The target was an Smr/MutS family protein from a Chitinophagaceae bacterium, and the sequence used may represent just one of its domains. The binding site spanned a strand near the N terminus, the helix beside it and the adjoining loops. The binder was a 125-residue nanobody. None of these designs was made or assayed, so all structures and effects on binding are predictions.

Target sequence: MGKIKIDLHDIYNNSRAIESVLQQAFNDAIAKKIKEIEIIPGKGSGQLKKKVQRFLQRPDIKKQYHRIENDAKNFGRLFVYFKF

Starting nanobody: QVQLQESGGGLVQAGGSLRLSCAASGHTSSISAMGWFRQAPGKEREFVGAIRLFDGSTSYADSVKDRFTISRDNAKNTVYLEMNNLKPEDTAVYYCAALTTYVYNIGRPERYDYWGQGTQVTVSS

A model of the two together, with the target as the first chain:
């Protein structure tokens, strides 16, 4: 059971670094056919969440995943699910 | 679980070279990066260098940047640390570590989930 975890809290105000880490993880999940990505957006920053959502809404990214879930119990962690 | 086994340590004269190996086994598909760290007696553990397994990109501590090279053999689940122009201050126990979370800064030891037992490198003058 494969799952990729992404932790962005160190770089919350660096859009280029955030996009780079997200892109690397997505590319790896697709190459390895990993069905789930968990994205940890960091503490207390709506700015980070907006950047993650912008990435997820890119047309080229949106066609790659099946659905997204929020986990309200864990500070709005995002889960991305793929169908292969 | 991931298991890591270092090898290749030893005694070498200043100016010499040494190649360390770290073989990974177990659930290796979860590894996003592998790093080398070192610790001299009485000192804090220090970052040496790391490689991201997705694209092979490397980063190094400034103190070793022009002398050490990290490479990998994906068929063997093994990474290497090639150390050249060794100095007495490079004397330490060298640890291999594996990171299973995608992060921007792969030089922070607290991010690494699995560690090898370490191999001693001693550089004599």
């Amino acid at each position: 059971m494969g799952k990729i975890k992404i932790d962005l809290h160190d770089i919350y105000n660096n859009s280029r670094a955030i996009e780079s880490v997200l892109q690397q993880a997505f590319n790896d999940a697709i190459a390895k056919k990993i069905k789930e990505i968990e994205i940890i957006p960091g503490k207390g920053s709506g700015q980070l969440k907006k950047k993650v959502q912008r990435f997820l809404q890119r047309p080229d990214i949106k066609k790659q995943y099946h659905r997204i879930e929020n986990d309200a119990k864990n500070f709005g962690r995002l889960f991305v699910y793929f169908k292969f | 679980q991931v298991q890591l086994q270092e090898s290749g340590g030893g005694l070498v004269q200043a100016g010499g070279s040494l190649r360390l190996s770290c073989a990974a086994s177990g659930h290796t598909s979860s590894i996003s990066a592998m790093g080398w760290f070192r610790q001299a007696p009485g000192k804090e553990r220090e970052f040496v260098g790391a490689i991201r397994l997705f694209d092979g990109s490397t980063s190094y501590a400034d103190s070793v940047k022009d002398r050490f090279t990290i490479s990998r053999d994906n068929a063997k689940n093994t990474v290497y640390l090639e150390m050249n122009n060794l100095k007495p201050e490079d004397t330490a126990v060298y640890y291999c570590a594996a990171l299973t979370t995608y992060v921007y800064n792969i030089g922070r030891p607290e991010r690494y989930d699995y560690w090898g037992q370490g191999t001693q490198v001693t550089v004599s003058s």

Residues are numbered sequentially along each chain, not by an antibody scheme. Each design was compared with the parent sequence, meaning the best one up to that point.

## Design 1: positions 104 and 111

With Tyr104→Met/Arg111→Thr, both in CDR3, predicted binding was far weaker. In the parent sequence, Tyr104 lay against a hydrophobic patch formed by target Ile11, Ala17 and Val21. Arg111 made salt bridges to target Asp7 and Asp10 and a hydrogen bond to His9. Methionine lacks the flat ring and threonine lacks the charge and reach, so either could have contributed. The mutant could not be placed reliably on the target, and neither mutation was kept.

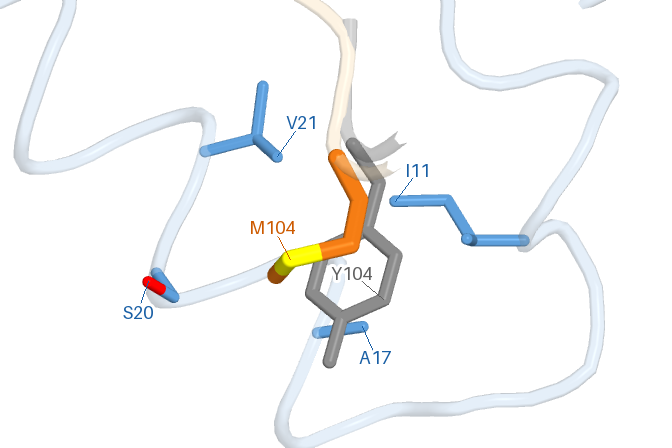
Tyr104→Met near target Ile11, Ala17, Ser20 and Val21, with the old side chain in gray, the new one in orange and target residues in blue. In every panel, a dashed line is a polar contact in that particular model; only those that persist from model to model count as bonds in the text.

## Design 2: positions 104 and 108

Tyr104→Ile/Arg108→Pro made predicted binding far weaker. Besides taking the aromatic ring off the hydrophobic patch, this CDR3 pair removed the salt bridge from Arg108 to target Asp10. Proline also restricts the backbone and may have distorted the loop. No dependable binding pose emerged, and this design alone could not apportion the loss. The parent sequence stayed.

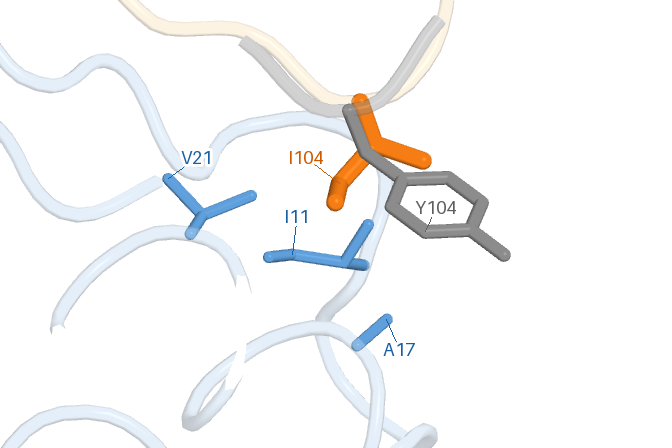
Tyr104→Ile beside target Ile11, Ala17 and Val21.

## Design 3: positions 100 and 101

Predicted binding was much weaker after Thr100→Arg/Thr101→Asn in CDR3. Thr100 had made no lasting contact with the target, whereas Thr101 rested along the target strand at Lys5, Ile6 and Asp7. Asparagine gives up threonine's strand-favoring β-branch, and a long arginine next door might disturb the loop. These remained possibilities, because the complex was too uncertain to inspect. Both mutations were dropped.

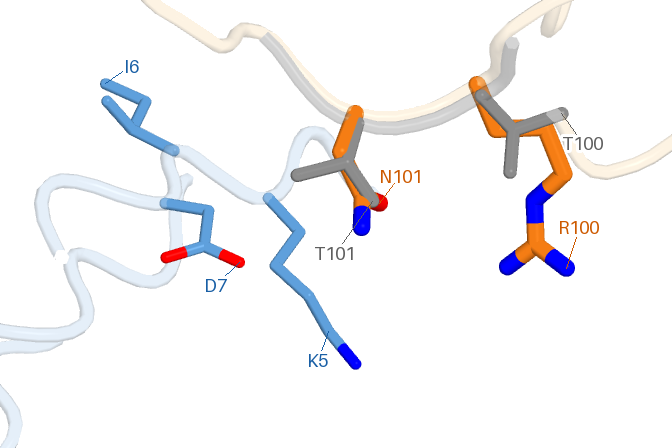
Thr100→Arg/Thr101→Asn alongside target Lys5, Ile6 and Asp7.

## Design 4: position 103

Val103→Tyr left predicted binding about the same. This CDR3 valine only grazed target Asp7 and Val21. Tyrosine made fuller contact with Asp7, but the nanobody's Arg111 lost its salt bridge to that residue and its hydrogen bond to target His9. The gain and losses may have offset each other, and valine was retained.

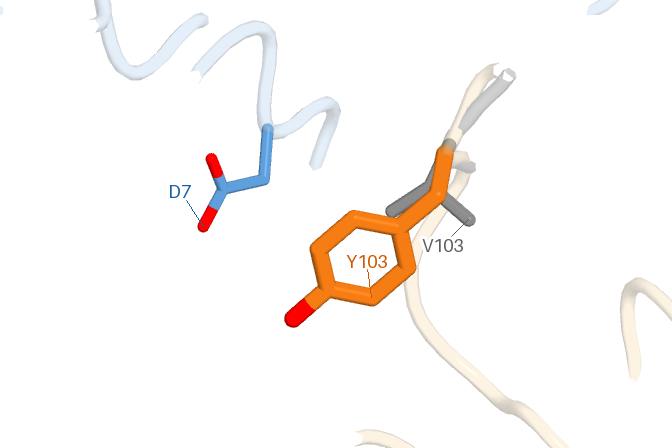
Val103→Tyr next to target Asp7.

## Design 5: position 111

Arg111→Glu gave weaker predicted binding. The arginine's links to target Asp7, His9 and Asp10 were replaced by a negative charge close to Asp10, and the nanobody's Phe54 also lost touch with target Asn27. Repulsion between carboxylates on this acidic part of the target was a likely cause. The mutation was not carried forward.

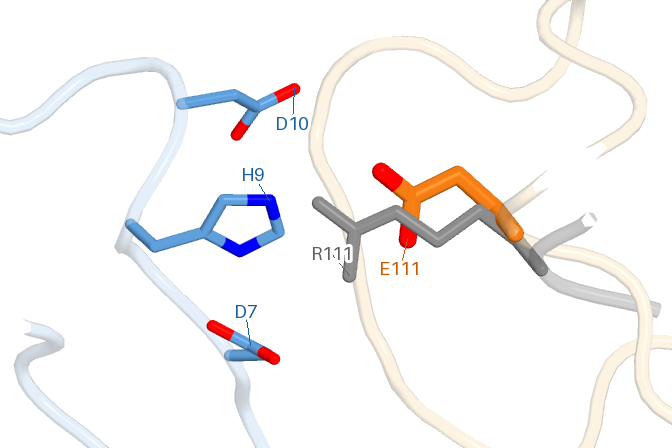
Arg111→Glu with target Asp7, His9 and Asp10.

## Design 6: position 102

For Tyr102→Glu, predicted binding was far weaker. Tyr102 of CDR3 sat at the center of the interface, between the target's strand (Ile4, Ile6) and helix (Gln24, Ala25, Asp28). Its backbone hydrogen-bonded to the backbone of Lys5 and Asp7, and it also hydrogen-bonded to Asp28. The mutant had no credible pose, plausibly because glutamate would bring a negative charge into a partly hydrophobic groove, right beside Asp28. The parent sequence was unchanged.

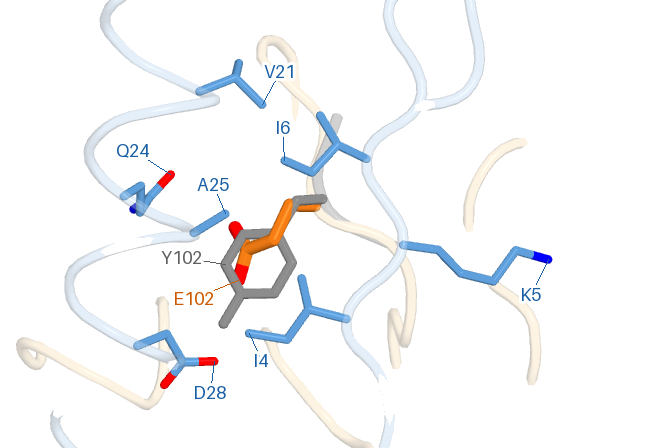
Tyr102→Glu among target Ile4, Lys5, Ile6, Val21, Gln24, Ala25 and Asp28.

## Design 7: position 104

Tyr104→Ile on its own led to weaker predicted binding. Isoleucine kept the contacts with target Ile11, Ala17 and Val21 and also reached Leu8 and Ile18. Elsewhere in the nanobody, Arg108 settled against target Asp10 and Arg111 lost its hydrogen bond to His9. The contacts did not clearly explain the decline, though a flat ring may suit the patch better than a branched chain. The loss was milder than in design 2, suggesting that Arg108→Pro had done additional harm there. Tyrosine stayed.

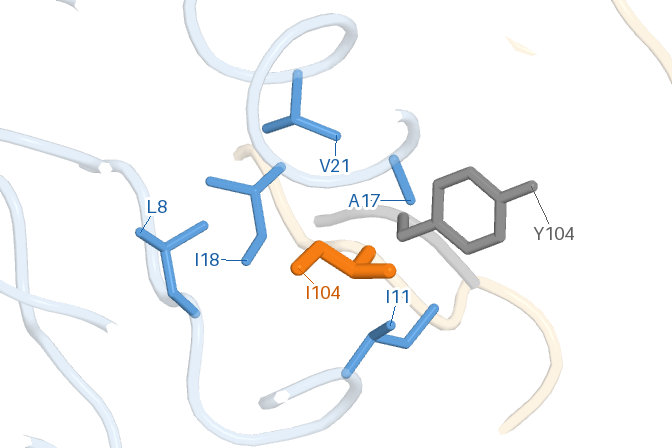
Tyr104→Ile with target Leu8, Ile11, Ala17, Ile18 and Val21.

## Design 8: position 54

Phe54→Lys, in CDR2, resulted in far weaker predicted binding. The phenylalanine had leaned on Asn27 and Asp28 of the target helix. Lysine might have been expected to pair with Asp28, but no trustworthy complex was obtained, leaving no new contacts to explain the result. One possibility was that a charged, flexible side chain made a poor substitute for a nonpolar surface here. The mutation was discarded.

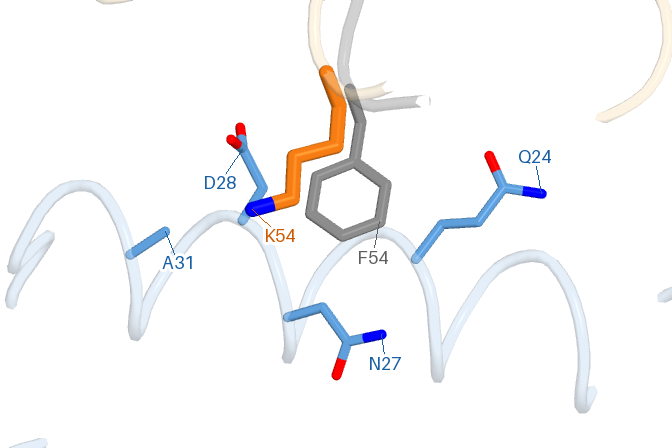
Phe54→Lys facing target Gln24, Asn27, Asp28 and Ala31.

## Design 9: positions 104 and 108

The pair Tyr104→Gln/Arg108→Asn had weaker predicted binding. Glutamine touched only Ile11 of the target's hydrophobic patch, leaving Ala17 and Val21. Asparagine, short and neutral, made no persistent contact in place of the salt bridge to target Asp10. Both losses were plausible causes and could not be separated. Neither mutation was adopted.

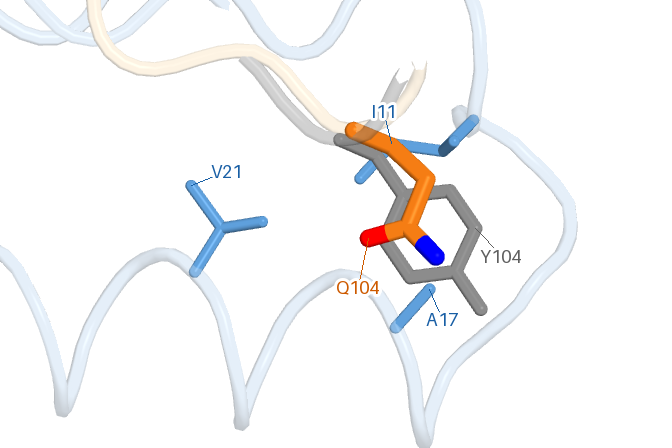
Tyr104→Gln near target Ile11, Ala17 and Val21.

## Design 10: positions 29 and 102

With Ser29→Gln/Tyr102→His, predicted binding was stronger. In CDR1, Gln29 kept the backbone hydrogen bond that serine had made to target Lys32, and its longer side chain allowed it to rest against that lysine too. His102 preserved the backbone pairing with target Lys5 and Asp7, the hydrogen bond to Asp28, and contact with Ile6 and Ala25, while giving up Ile4 and Gln24. Histidine thus appeared able to fill tyrosine's role as a ring that can donate a hydrogen bond.

Neither mutation could be credited individually. The nanobody's Arg111 again lost its hydrogen bond to target His9, so that bond seemed dispensable. This design became the parent sequence.

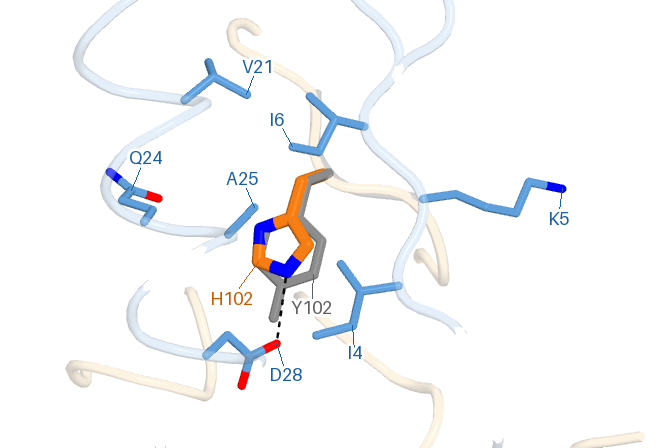
Tyr102→His among target Ile4, Lys5, Ile6, Val21, Gln24, Ala25 and Asp28.

## Design 11: positions 29 and 102

Gln29→Asp/His102→Tyr made predicted binding weaker. Aspartate held the backbone hydrogen bond to target Lys32 but lost glutamine's additional contact, and it formed no salt bridge despite the opposite charges. Tyrosine regained target Ile4 and Gln24, while the nanobody's Arg52, in CDR2, lost contact with Gln24. Because both positions had again changed together, their effects remained entangled. Gln29 and His102 were retained.

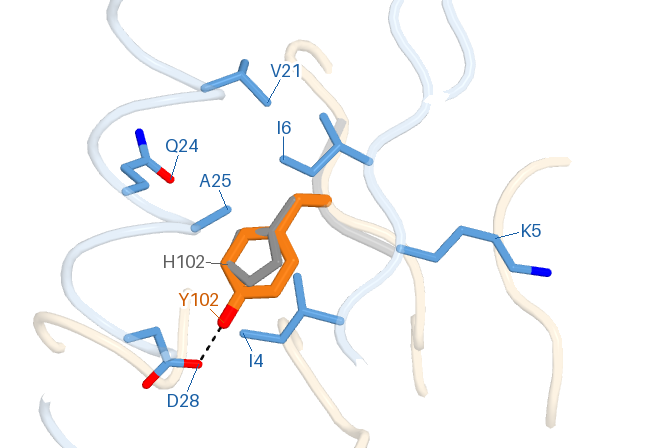
His102→Tyr with target Ile4, Lys5, Ile6, Val21, Gln24, Ala25 and Asp28.

## Design 12: position 30

Predicted binding was stronger with Ser30→Leu in CDR1. Serine had touched target Met1, and leucine lay against Gly2 instead. A larger nonpolar side chain may have covered the target's N-terminal segment better, although this small shift in contacts did not fully account for the gain. Leu30 joined the parent sequence.

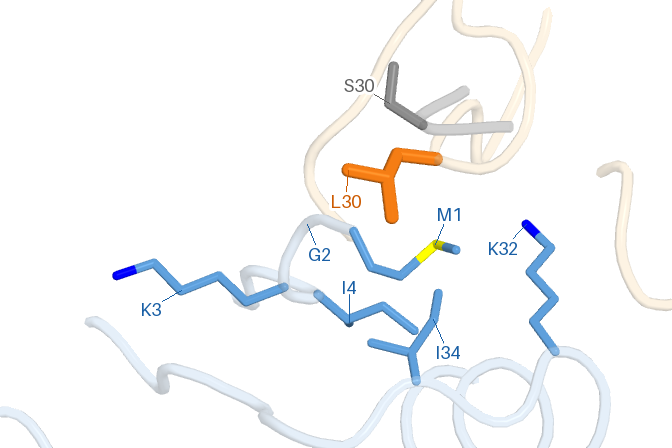
Ser30→Leu near target Met1, Gly2, Lys3, Ile4, Lys32 and Ile34.

## Design 13: position 54

Phe54→Asp produced weaker predicted binding. In this parent sequence, the ring covered target Asn27, Asp28 and Ala31, whereas aspartate only brushed Gln24 and Asp28. Lost nonpolar contact and a like charge near Asp28 could both have contributed. With charges of either sign having fared poorly, the position seemed to prefer a neutral residue. Aspartate was not kept.

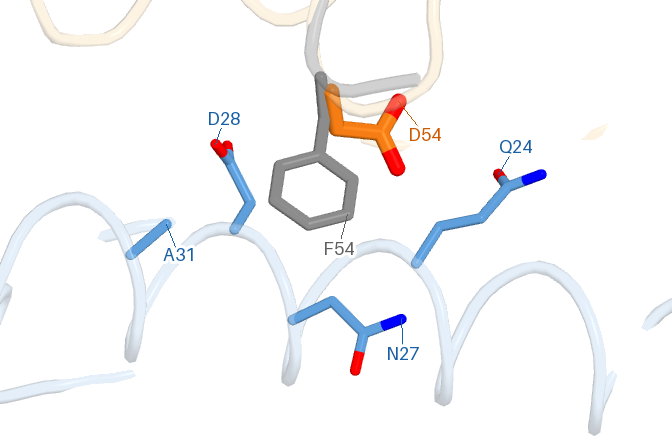
Phe54→Asp facing target Gln24, Asn27, Asp28 and Ala31.

## Design 14: position 101

After Thr101→Tyr, predicted binding was far weaker. Threonine had fitted along target Lys5, Ile6 and Asp7, directly beside the backbone pairing made by the nanobody's residue 102. The mutant's placement was too uncertain to interpret, but a bulky ring may have disrupted this close approach. The result showed that changing position 101 alone could be very costly, though it did not establish the cause in design 3. Threonine remained.

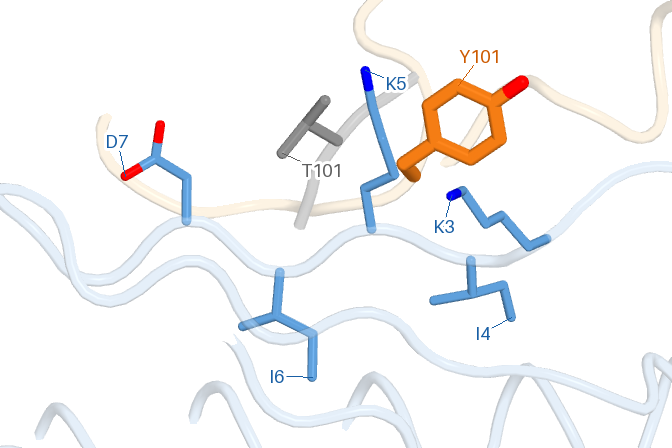
Thr101→Tyr, laid onto the earlier design's pose, with target Lys3, Ile4, Lys5, Ile6 and Asp7.

## Design 15: position 54

Phe54→Val gave stronger predicted binding. Valine maintained contact with target Asn27 and Asp28 and exchanged Ala31 for Gln24. An aromatic ring was evidently unnecessary here. Taken with the lysine and aspartate results, this suggested that a compact, nonpolar side chain sat best against the helix. The mutation entered the parent sequence.

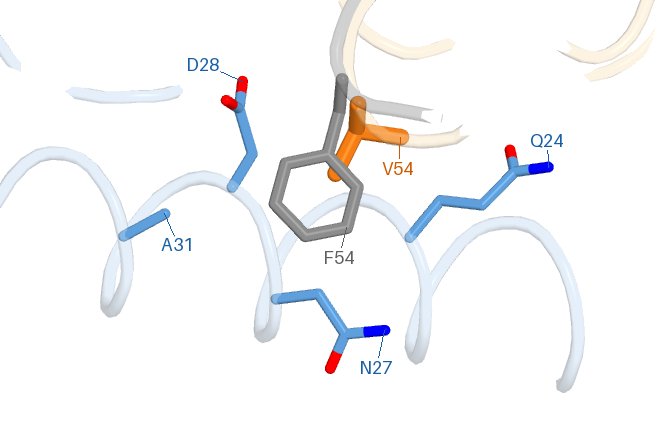
Phe54→Val facing target Gln24, Asn27, Asp28 and Ala31.

## Design 16: position 111

Arg111→His left predicted binding essentially unchanged. Arginine had rested on target Asp7 and formed salt bridges with Asp7 and Asp10, while histidine simply lay against Asp10. The salt bridges therefore seemed replaceable in this parent sequence, and the penalty for glutamate in design 5 may have owed more to repulsion than to their loss. With no gain, arginine was kept.

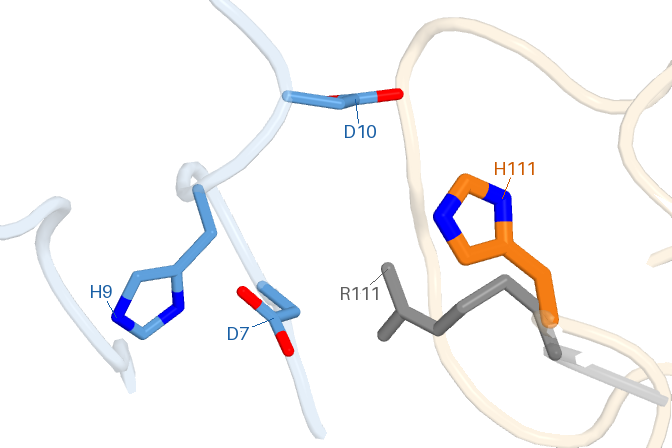
Arg111→His with target Asp7, His9 and Asp10.

## What the predictions favored

The best sequence overall was design 15, carrying Ser29→Gln/Ser30→Leu/Phe54→Val/Tyr102→His. Its predicted binding was far stronger than that of the starting nanobody, and its interface was modelled with confidence.

Final nanobody: QVQLQESGGGLVQAGGSLRLSCAASGHTQLISAMGWFRQAPGKEREFVGAIRLVDGSTSYADSVKDRFTISRDNAKNTVYLEMNNLKPEDTAVYYCAALTTHVYNIGRPERYDYWGQGTQVTVSS

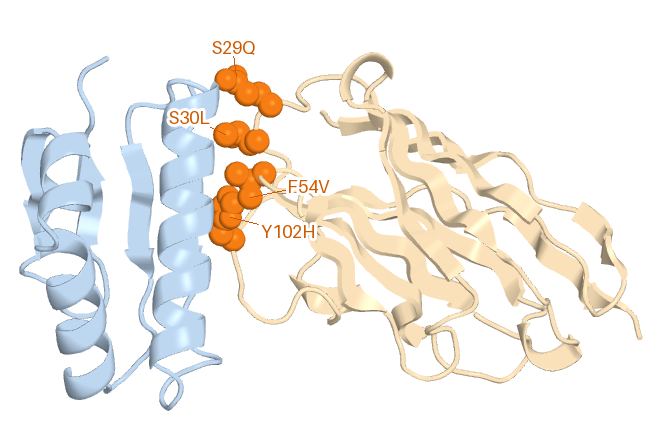
The final complex, with the target in pale blue, the nanobody in pale orange and side chains that differ from the start as orange spheres.

The predictions favored a CDR3 lying closely along the target strand from Lys5 to Asp7. That meant a small threonine at nanobody position 101 and, at 102, a ring able to hydrogen-bond to target Asp28 while the backbone paired with the strand. Histidine or tyrosine served at 102, and histidine was part of the better combination, with Gln29. Tyrosine was the best residue tried at 104, over the target's Ile11, Ala17 and Val21 patch. Arginines at 108 and 111 complemented the acidic Asp7 and Asp10 region, although histidine did about as well at 111.

Outside CDR3, the predictions favored a compact nonpolar residue at 54 against target Gln24, Asn27 and Asp28, with Arg52 also engaging Gln24. In the final CDR1, Gln29 and Ile31 made backbone hydrogen bonds to target Lys32, and Gln29 touched Ile34. Leucine was preferred over serine at 30, though it was not among the final model's steady contacts.

The changes to avoid, by these predictions, were a bulky ring at 101, glutamate at 102 or 111, a charge of either sign at 54, isoleucine in place of Tyr104 and, probably, proline at 108.